# Design review of a nanobody against an ArsC family protein

A small alanine on an exposed helix marks the center of this site on an ArsC family protein from Flavobacteriaceae. It has a tyrosine on either side, with a lysine and a glutamine about one turn earlier and a valine and a serine about one turn later.

Target sequence: MGIIANNDNEIRIYYSSETSIGKQAYAYVVSSEKKVLGIDVSKTKVPGSHWAEMAEALNVGIEKLINREHPDFVKHYGNKNIDLDQHDWLRILENHPETLAFPIVLMGKKVIKIKSPSDFVKYMEPNTRHIEDSNQ

Starting nanobody (VHH) sequence: QVQLQESGGGLVQPGGSLRLSCAASGSDISDLFVGWYRQVPGKERELVATINEENKPLFADSARGRFTISRGNAKNTVYLQMNNLKPEDTAVYYCWSLDFRGGPSQTWGQGTQVTVSS

The two are predicted to dock like this:
């Protein structure tokens, strides 16, 4: 039902194959040794409840998931100071998933926004993690 | 289906250089994300470098500044130039590709051994 799981061996990624950052993020994730569910939002309809869950986990409003400088967003809404409610923002993501601002990775309880492909490497590198012993 | 064959591995002294080659068949390598990963026995594979369809590279921190990655489309090959090699660079190096056309599909090569030892 929900999209957030506590299985560290599985990765879910919401990305667009129409963006360079989306393809790069997917490429790094799928090359890992973990099981990956890749959701290409340009090809698969994502329910508004999933967008809301991701926004809540990131502790941001729905509007922060949207690239307001995207040509399709600008085409429909221009540069007006737009006062939309959360349902309106969800409808924009449902109808224009190409306006997604960044890939979103879910791994166990973590929800991570990917602003560059190196952000995922930073969070996923097992060889660079420091293991603190029980004496912390 | 894409097939990848690595070559250019071998034994080198610390501070030396090697150039790895990844020759593709079954697809035009200019259409692919291509990368190099390495694996020490008993450890997980780790990223070394990638080059996307637009020839933009991405490097792991351990490789940045010492390695370069390039695409030779006439030979359908991607190269990893490794300079200032260190003993910790010793690993099996794998070529990898990802094709986004018709749904994402990945391919791994067989691997080539790089050993850095005095």
């Amino acid at each position: 039902m929900g999209i957030i799981a506590n299985n560290d061996n599985e990765i879910r990624i919401y990305y667009s194959s129409e963006t360079s950052i989306g393809k790069q993020a997917y490429a790094y994730v799928v090359s890992s040794e973990k099981k990956v569910l890749g959701i290409d939002v340009s090809k698969t309809k994502v329910p508004g409840s999933h967008w809301a869950e991701m926004a809540e986990a990131l502790n941001v409003g729905i509007e922060k998931l949207i690239n307001r400088e995207h040509p399709d967003f600008v085409k429909h809404y221009g540069n007006k100071n737009i006062d939309l409610d959360q349902h309106d923002w969800l409808r924009i993501l449902e109808n224009h998933p190409e306006t997604l601002a960044f890939p979103i990775v879910l791994m166990g309880k973590k929800v991570i926004k990917i602003k560059s492909p190196s952000d995922f490497v930073k969070y996923m590198e097992p060889n660079t993690r420091h293991i603190e012993d029980s004496n912390q | 289906q894409v097939q990848l064959q690595e070559s250019g591995g071998g034994l080198v002294q610390p501070g030396g250089s090697l150039r790895l080659s990844c020759a593709a068949s079954g697809s035009d390598i200019s259409d692919l994300f291509v990368g190099w990963y390495r694996q020490v026995p008993g450890k997980e594979r780790e990223l070394v470098a990638t080059i996307n369809e637009e020839n933009k590279p991405l490097f792991a921190d351990s490789a940045r500044g010492r390695f370069t990655i390039s695409r030779g489309n006439a030979k359908n090959t991607v190269y990893l130039q490794m300079n200032n090699l260190k003993p910790e660079d010793t690993a099996v190096y794998y070529c990898w590709s990802l094709d986004f056309r018709g749904g994402p599909s990945q391919t791994w090569g067989q691997g080539t051994q790089v050993t850095v030892s005095s």

All the complexes described here are models, and the binding outcomes drawn from them are predictions rather than measurements. Residues are numbered sequentially along each chain, without an antibody numbering scheme.

In the starting design, binder F33 in CDR1 and W96 and L98 in CDR3 surround that alanine, target A27. Binder F100 and P104 lie against target Y26, while CDR2 reaches target K23 and P117. The framework also takes part, with binder Y37 and W108 meeting target S31, binder L47 against target Y28, and binder R45 making a backbone hydrogen bond to target E33. This design is the first lead, and all edits are to the binder.

Trial 1. The edits L98->R and F100->Y change two CDR3 residues, a leucine resting on target Y26, A27 and V30 and a phenylalanine against target K23 and Y26. Predicted affinity is far lower, and the model finds no reliable placement for the binder. Putting a charged arginine on a nonpolar patch is a plausible cause, although the added tyrosine hydroxyl may also contribute.

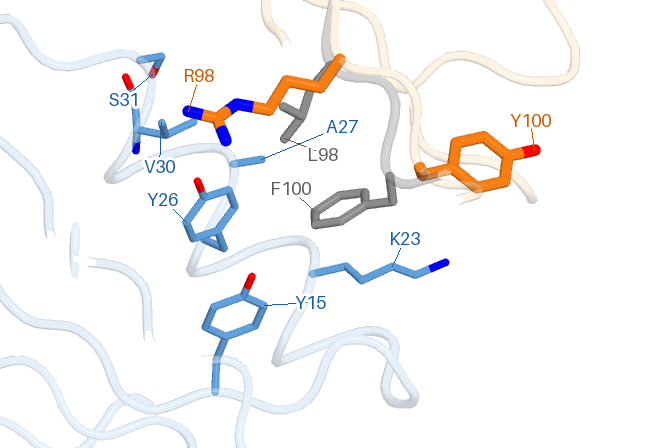
The edits L98->R and F100->Y are laid onto the earlier pose, with old side chains in gray, new ones in orange and target residues, including K23, Y26, A27 and V30, in blue. Here and below, any dashes link polar atoms that lie close in one sampled model; the text follows the consensus of the predictions, so the two can differ.

Trial 2. The single edit L98->V shortens the side chain that covers target Y26, A27 and V30 while keeping it nonpolar. It is predicted to be deleterious. Valine reaches only A27, and the backbone hydrogen bond from binder R45 to target E33 is also lost. Nonpolar character alone appears insufficient here, since it takes leucine's extra length to span the patch.

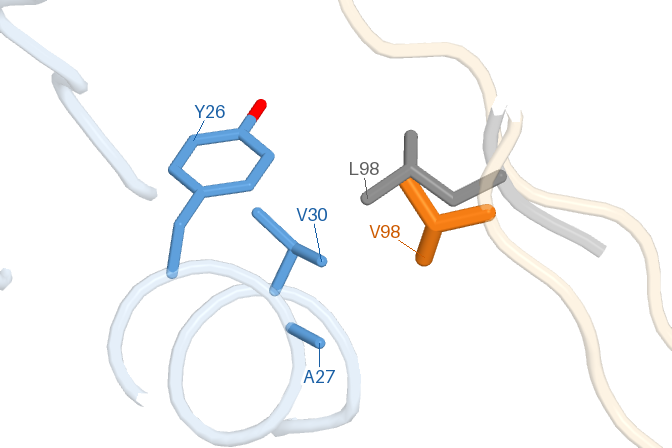
The edit L98->V is shown with target Y26, A27 and V30.

Trial 3. In CDR2, E53->D shortens the acid that forms a salt bridge with target K23, and F59->M replaces a residue with no consistent target contact. Predicted affinity is higher, and the variant becomes the current lead with both edits. D53 keeps the salt bridge, while M59 likewise makes no lasting contact. A shorter acid may lose less freedom of motion on pairing with the lysine, but the contacts do not explain the gain or show which edit supplies it.

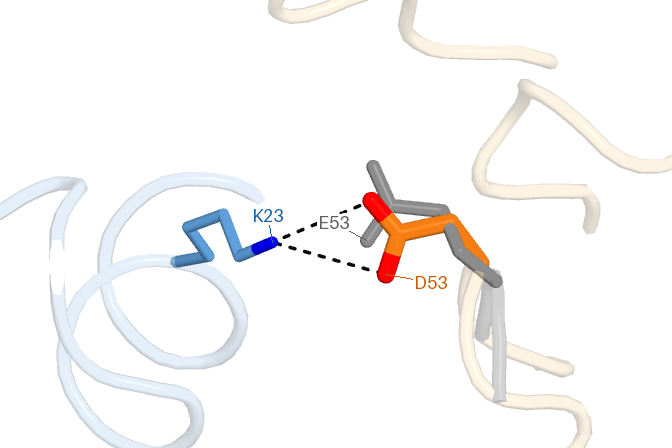
The edit E53->D is shown beside target K23.

Trial 4. Here D53->E lengthens the partner of target K23 again, and L98->W puts a large ring system where leucine contacts target Y26, A27 and V30. The pair is predicted to be strongly deleterious, leaving no well-defined complex. Because glutamate at 53 is compatible with the starting pose, suspicion falls mainly on the tryptophan, which may be too bulky to fit against the helix.

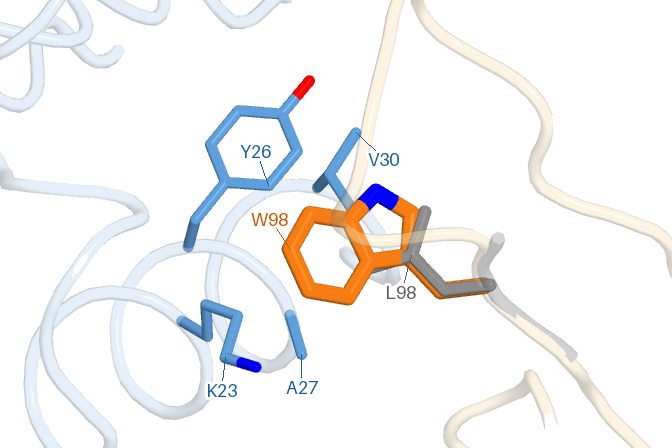
The edit L98->W is overlaid on the earlier pose near target K23, Y26, A27 and V30.

Trial 5. The edit D53->Q removes the charge facing target K23, while W96->N replaces the CDR3 ring over target A27 and S31 with a small amide. Predicted affinity is much lower than for the current lead, and the binder's position becomes uncertain. The variant presumably gives up both an ion pair and a broad packing surface, and their costs cannot be separated.

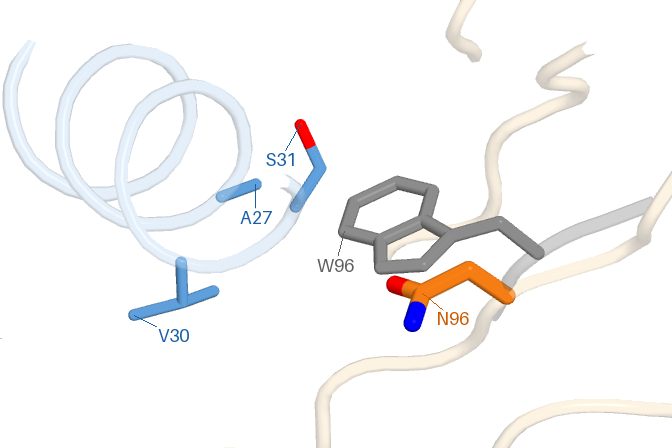
The edit W96->N is shown with target A27, V30 and S31.

Trial 6. The edit S105->L puts a larger, nonpolar side chain at a CDR3 position that has no regular contact with the target. It is predicted to be neutral, and the current lead keeps its serine. Leucine does not engage the target either, which suggests that the added nonpolar surface has nothing to rest against.

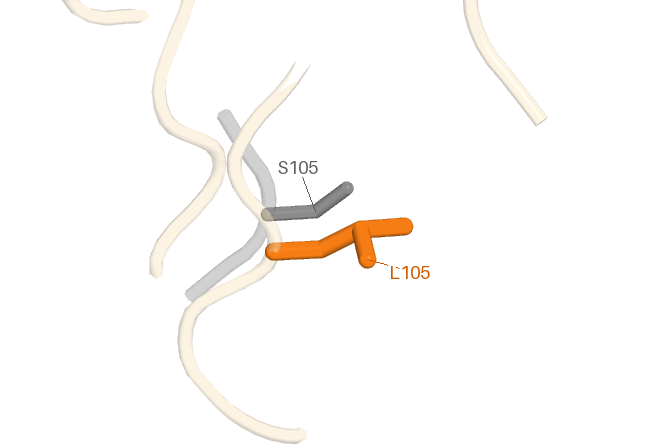
The edit S105->L is shown with no target residue near enough to draw.

Trial 7. Two CDR2 edits, N52->T and L58->Y, replace an asparagine that grazes target S20 and Q24 and a leucine that leans on target P117. Predicted affinity is lower. T52 now sits against target Q24, Y58 contacts target Y28 as well as P117, and binder T50 gains a hydrogen bond to Y28. The binder also shifts, perhaps into a poorer overall fit, since the added contacts do not account for the loss.

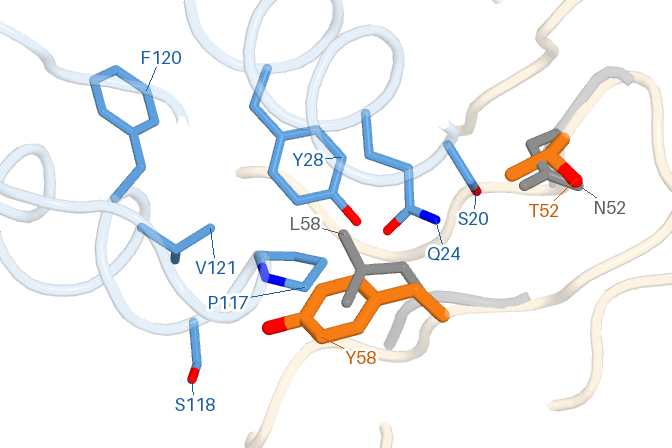
The edits N52->T and L58->Y are shown among target residues including S20, Q24, Y28 and P117.

Trial 8. This time L58->Y, at the contact with target P117, accompanies F33->N, which replaces the CDR1 ring lying across target K23, Q24 and A27. The combination is predicted to be highly deleterious, and no dependable binding mode emerges. Tyrosine at 58 still allows a defined complex in trial 7, so losing the F33 ring is the likelier cause, though it is not tested alone.

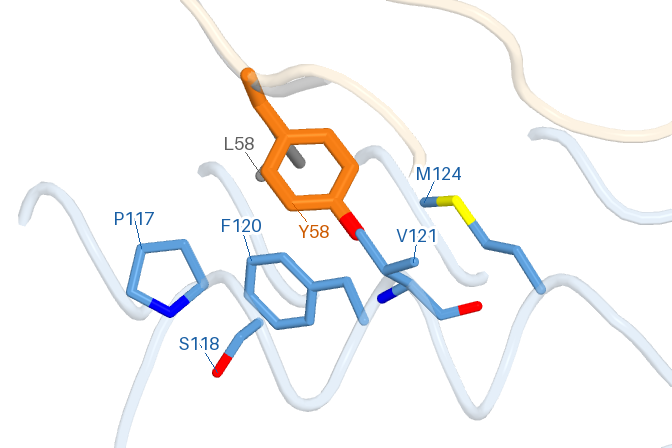
The edit L58->Y is placed on the earlier pose near target P117, F120 and V121.

Trial 9. The edits N52->F and P104->Y introduce aromatic rings where asparagine lightly brushes target S20 and Q24 and proline rests on target Y26. Predicted affinity is far lower, and the model cannot place the binder with confidence. Either ring could crowd the interface, and phenylalanine offers no hydrogen bond to the polar residues facing position 52.

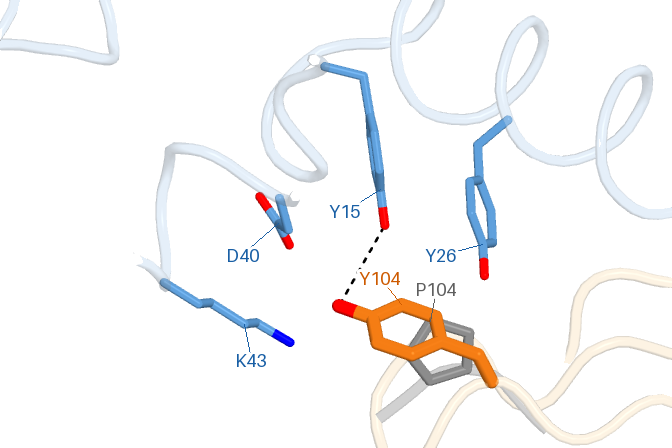
The edit P104->Y is shown with target Y15, Y26, D40 and K43.

Trial 10. With L58->S and P104->I, the leucine against target P117 becomes small and polar, and the proline against target Y26 becomes a branched chain. Together they are predicted to be severely deleterious, with no convincing complex. Serine probably sacrifices nonpolar contact, and replacing proline may release a bend that holds CDR3 in shape.

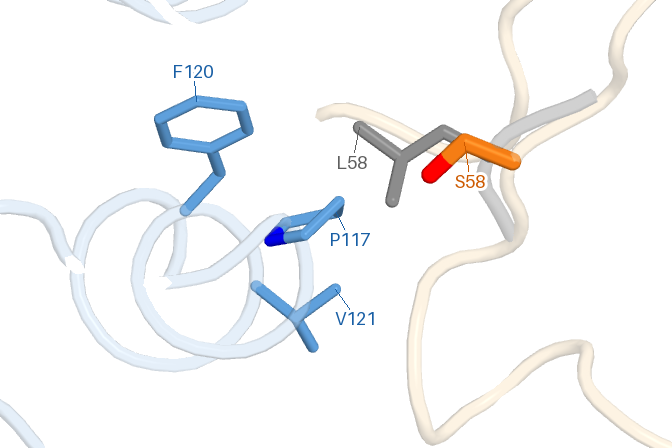
The edit L58->S is laid onto the earlier pose beside target P117, F120 and V121.

Trial 11. In CDR2, N52->D turns the amide that skims target S20 and Q24 into an acid, and K56->N replaces a lysine with no persistent target contact. The pair is predicted to be beneficial, and both edits join the current lead. In a shifted pose, D52 forms a hydrogen bond to target Q24, N56 just reaches the same residue, and binder E54 gains a hydrogen bond to target S20. A more negative loop may suit this polar end of the helix near target K23, but both edits move the charge that way, so neither takes sole credit.

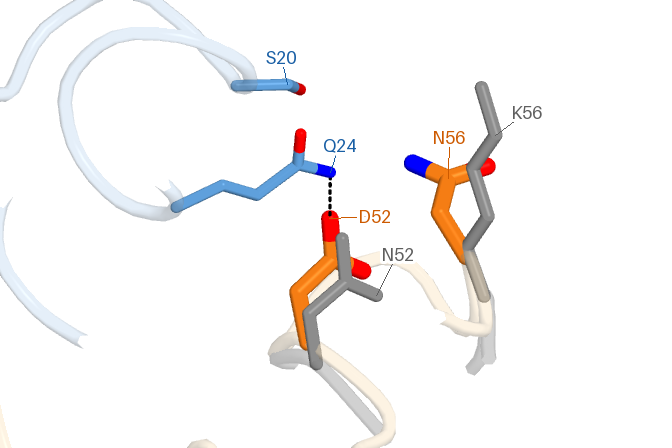
The edits N52->D and K56->N are shown with target S20 and Q24.

Trial 12. The edit D53->E extends the acid paired with target K23, and P104->G removes the ring that contacts target Y26. Against the current lead, predicted affinity is lower. The salt bridge survives, but glycine hardly meets Y26 and the binder moves. Binder R45, D52 and E54 lose their hydrogen bonds to target E33, Q24 and S20, respectively. The longer acid may displace CDR2, or a looser CDR3 may unsettle the whole pose.

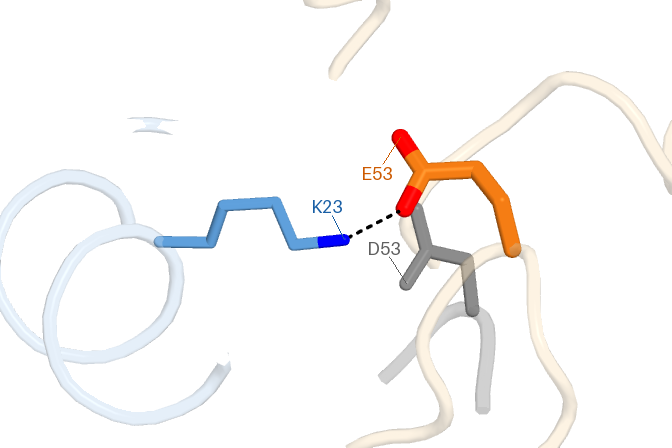
The edit D53->E is shown next to target K23.

Trial 13. The edits F33->Q and W96->V replace two aromatic residues, the first covering target K23, Q24 and A27 and the second covering target A27 and S31. Predicted affinity is much lower, and the complex is poorly defined. Alanine projects so little that its partners probably need to be broad, and a flexible amide and a short valine would cover it poorly.

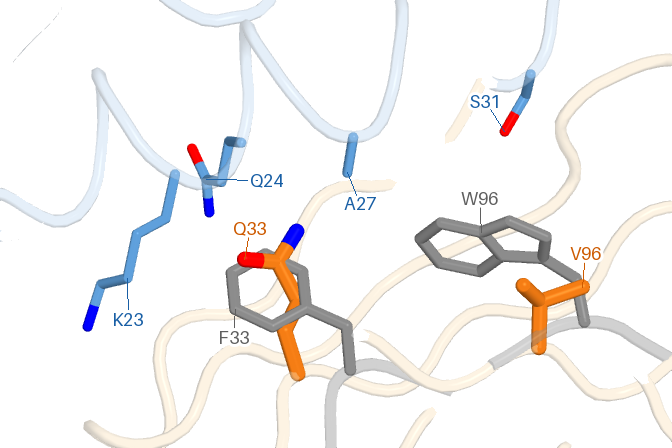
The edits F33->Q and W96->V are shown with target K23, Q24, A27 and S31.

Trial 14. Here F33->S removes the ring over target K23, Q24 and A27, and F100->P removes the one against target K23 and Y26. This is predicted to be strongly deleterious, with no trustworthy pose. Both phenylalanines likely shelter the hydrocarbon stem of K23, a role that neither replacement seems large enough to fill. Proline may also distort CDR3.

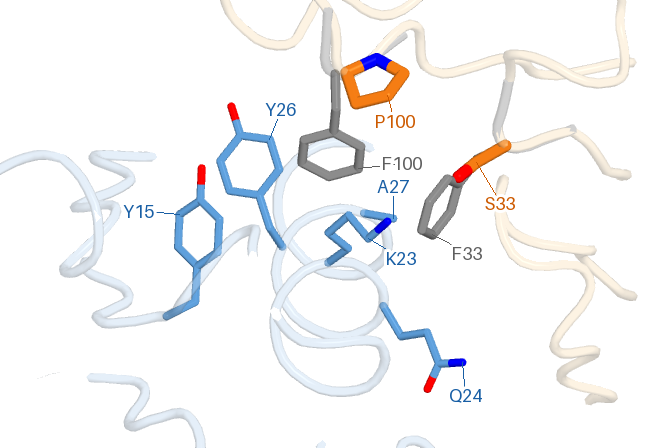
The edits F33->S and F100->P are overlaid on the earlier pose near target Y15, K23, Q24, Y26 and A27.

Trial 15. The CDR3 edits L98->P and F100->W change the leucine spanning target Y26, A27 and V30 and enlarge the ring beside target K23 and Y26. Predicted affinity is far lower, and the model settles on no clear arrangement. Proline lacks both leucine's reach and a backbone hydrogen bond donor, while tryptophan may overfill its space, so either could be responsible.

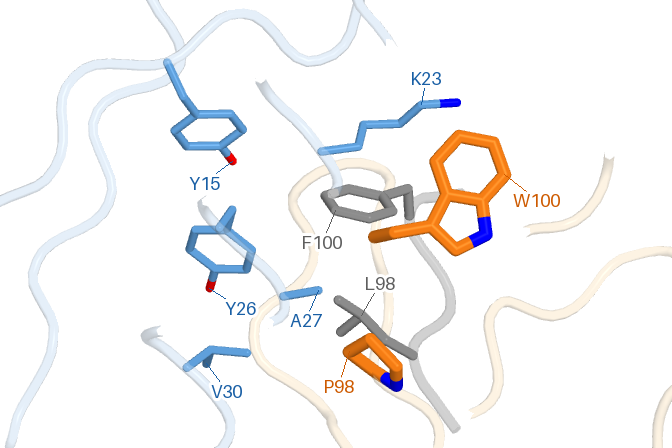
The edits L98->P and F100->W are placed on the earlier pose with target Y15, K23, Y26, A27 and V30.

Trial 16. The edit L32->I moves the branch point of a CDR1 side chain that makes no sustained contact with the target. It is predicted to be beneficial and enters the current lead. I32 itself stays out of the interface, but binder D53 now lies against target K23 in addition to forming the salt bridge, and binder F100 reaches target Y15. The effect appears indirect, perhaps through a change in how CDR1 supports the neighboring loops.

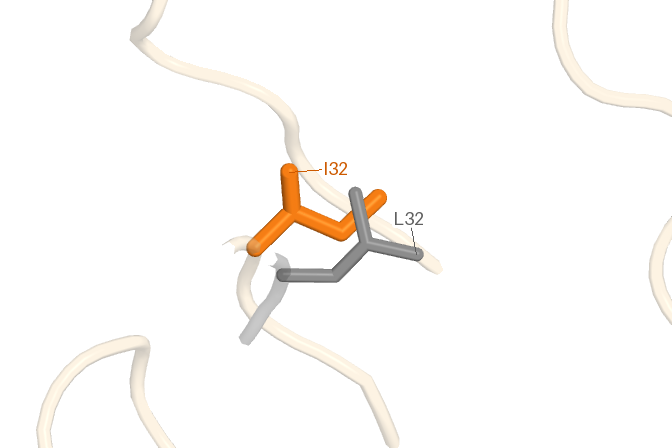
The edit L32->I is shown with no target residue within drawing range.

The best design overall is the one from trial 16, which carries L32->I, N52->D, E53->D, K56->N and F59->M. Its predicted affinity is far higher than that of the starting design, and its interface is modeled with confidence.

Final sequence: QVQLQESGGGLVQPGGSLRLSCAASGSDISDIFVGWYRQVPGKERELVATIDDENNPLMADSARGRFTISRGNAKNTVYLQMNNLKPEDTAVYYCWSLDFRGGPSQTWGQGTQVTVSS

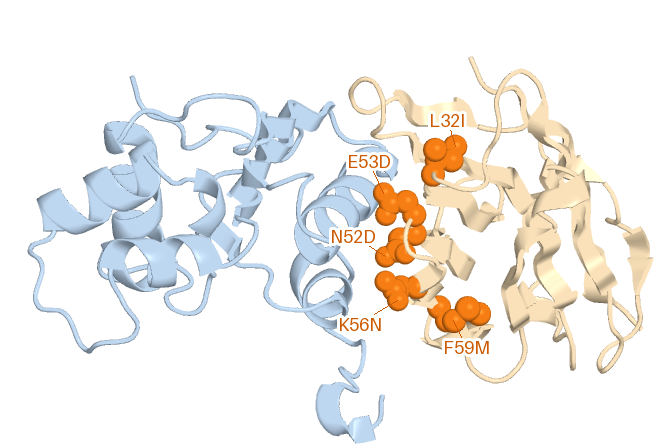
The whole final complex is shown with the target in pale blue, the binder in pale orange and the side chains that differ from the start as orange spheres.

For this target, the predictions favor a closely fitted nonpolar cover over Y26, A27 and V30. On the binder, that means aromatic rings at F33, W96 and F100, leucine at 98 and proline at 104. The evidence is most direct for L98, where even valine lowers predicted affinity. The other four are changed only in paired edits, so their individual importance is inferred.

At the polar end of the helix, the predictions favor an acidic CDR2, with the short side chains of D52 and D53 meeting target Q24 and K23, and E54 reaching target S20. Isoleucine is preferred to leucine at binder position 32, just outside the interface. Binder Y37, Q39, E44, R45, L47, Q106 and W108 complete the modeled interface around target Y28, V30, S31 and E33, although no trial tests them.

The predictions weigh against combinations that replace the central rings with small or polar residues, put charge, bulk or proline at binder position 98, or remove the proline at 104. They also caution against judging an edit by new contacts alone, because a variant can gain contacts and still have lower predicted affinity.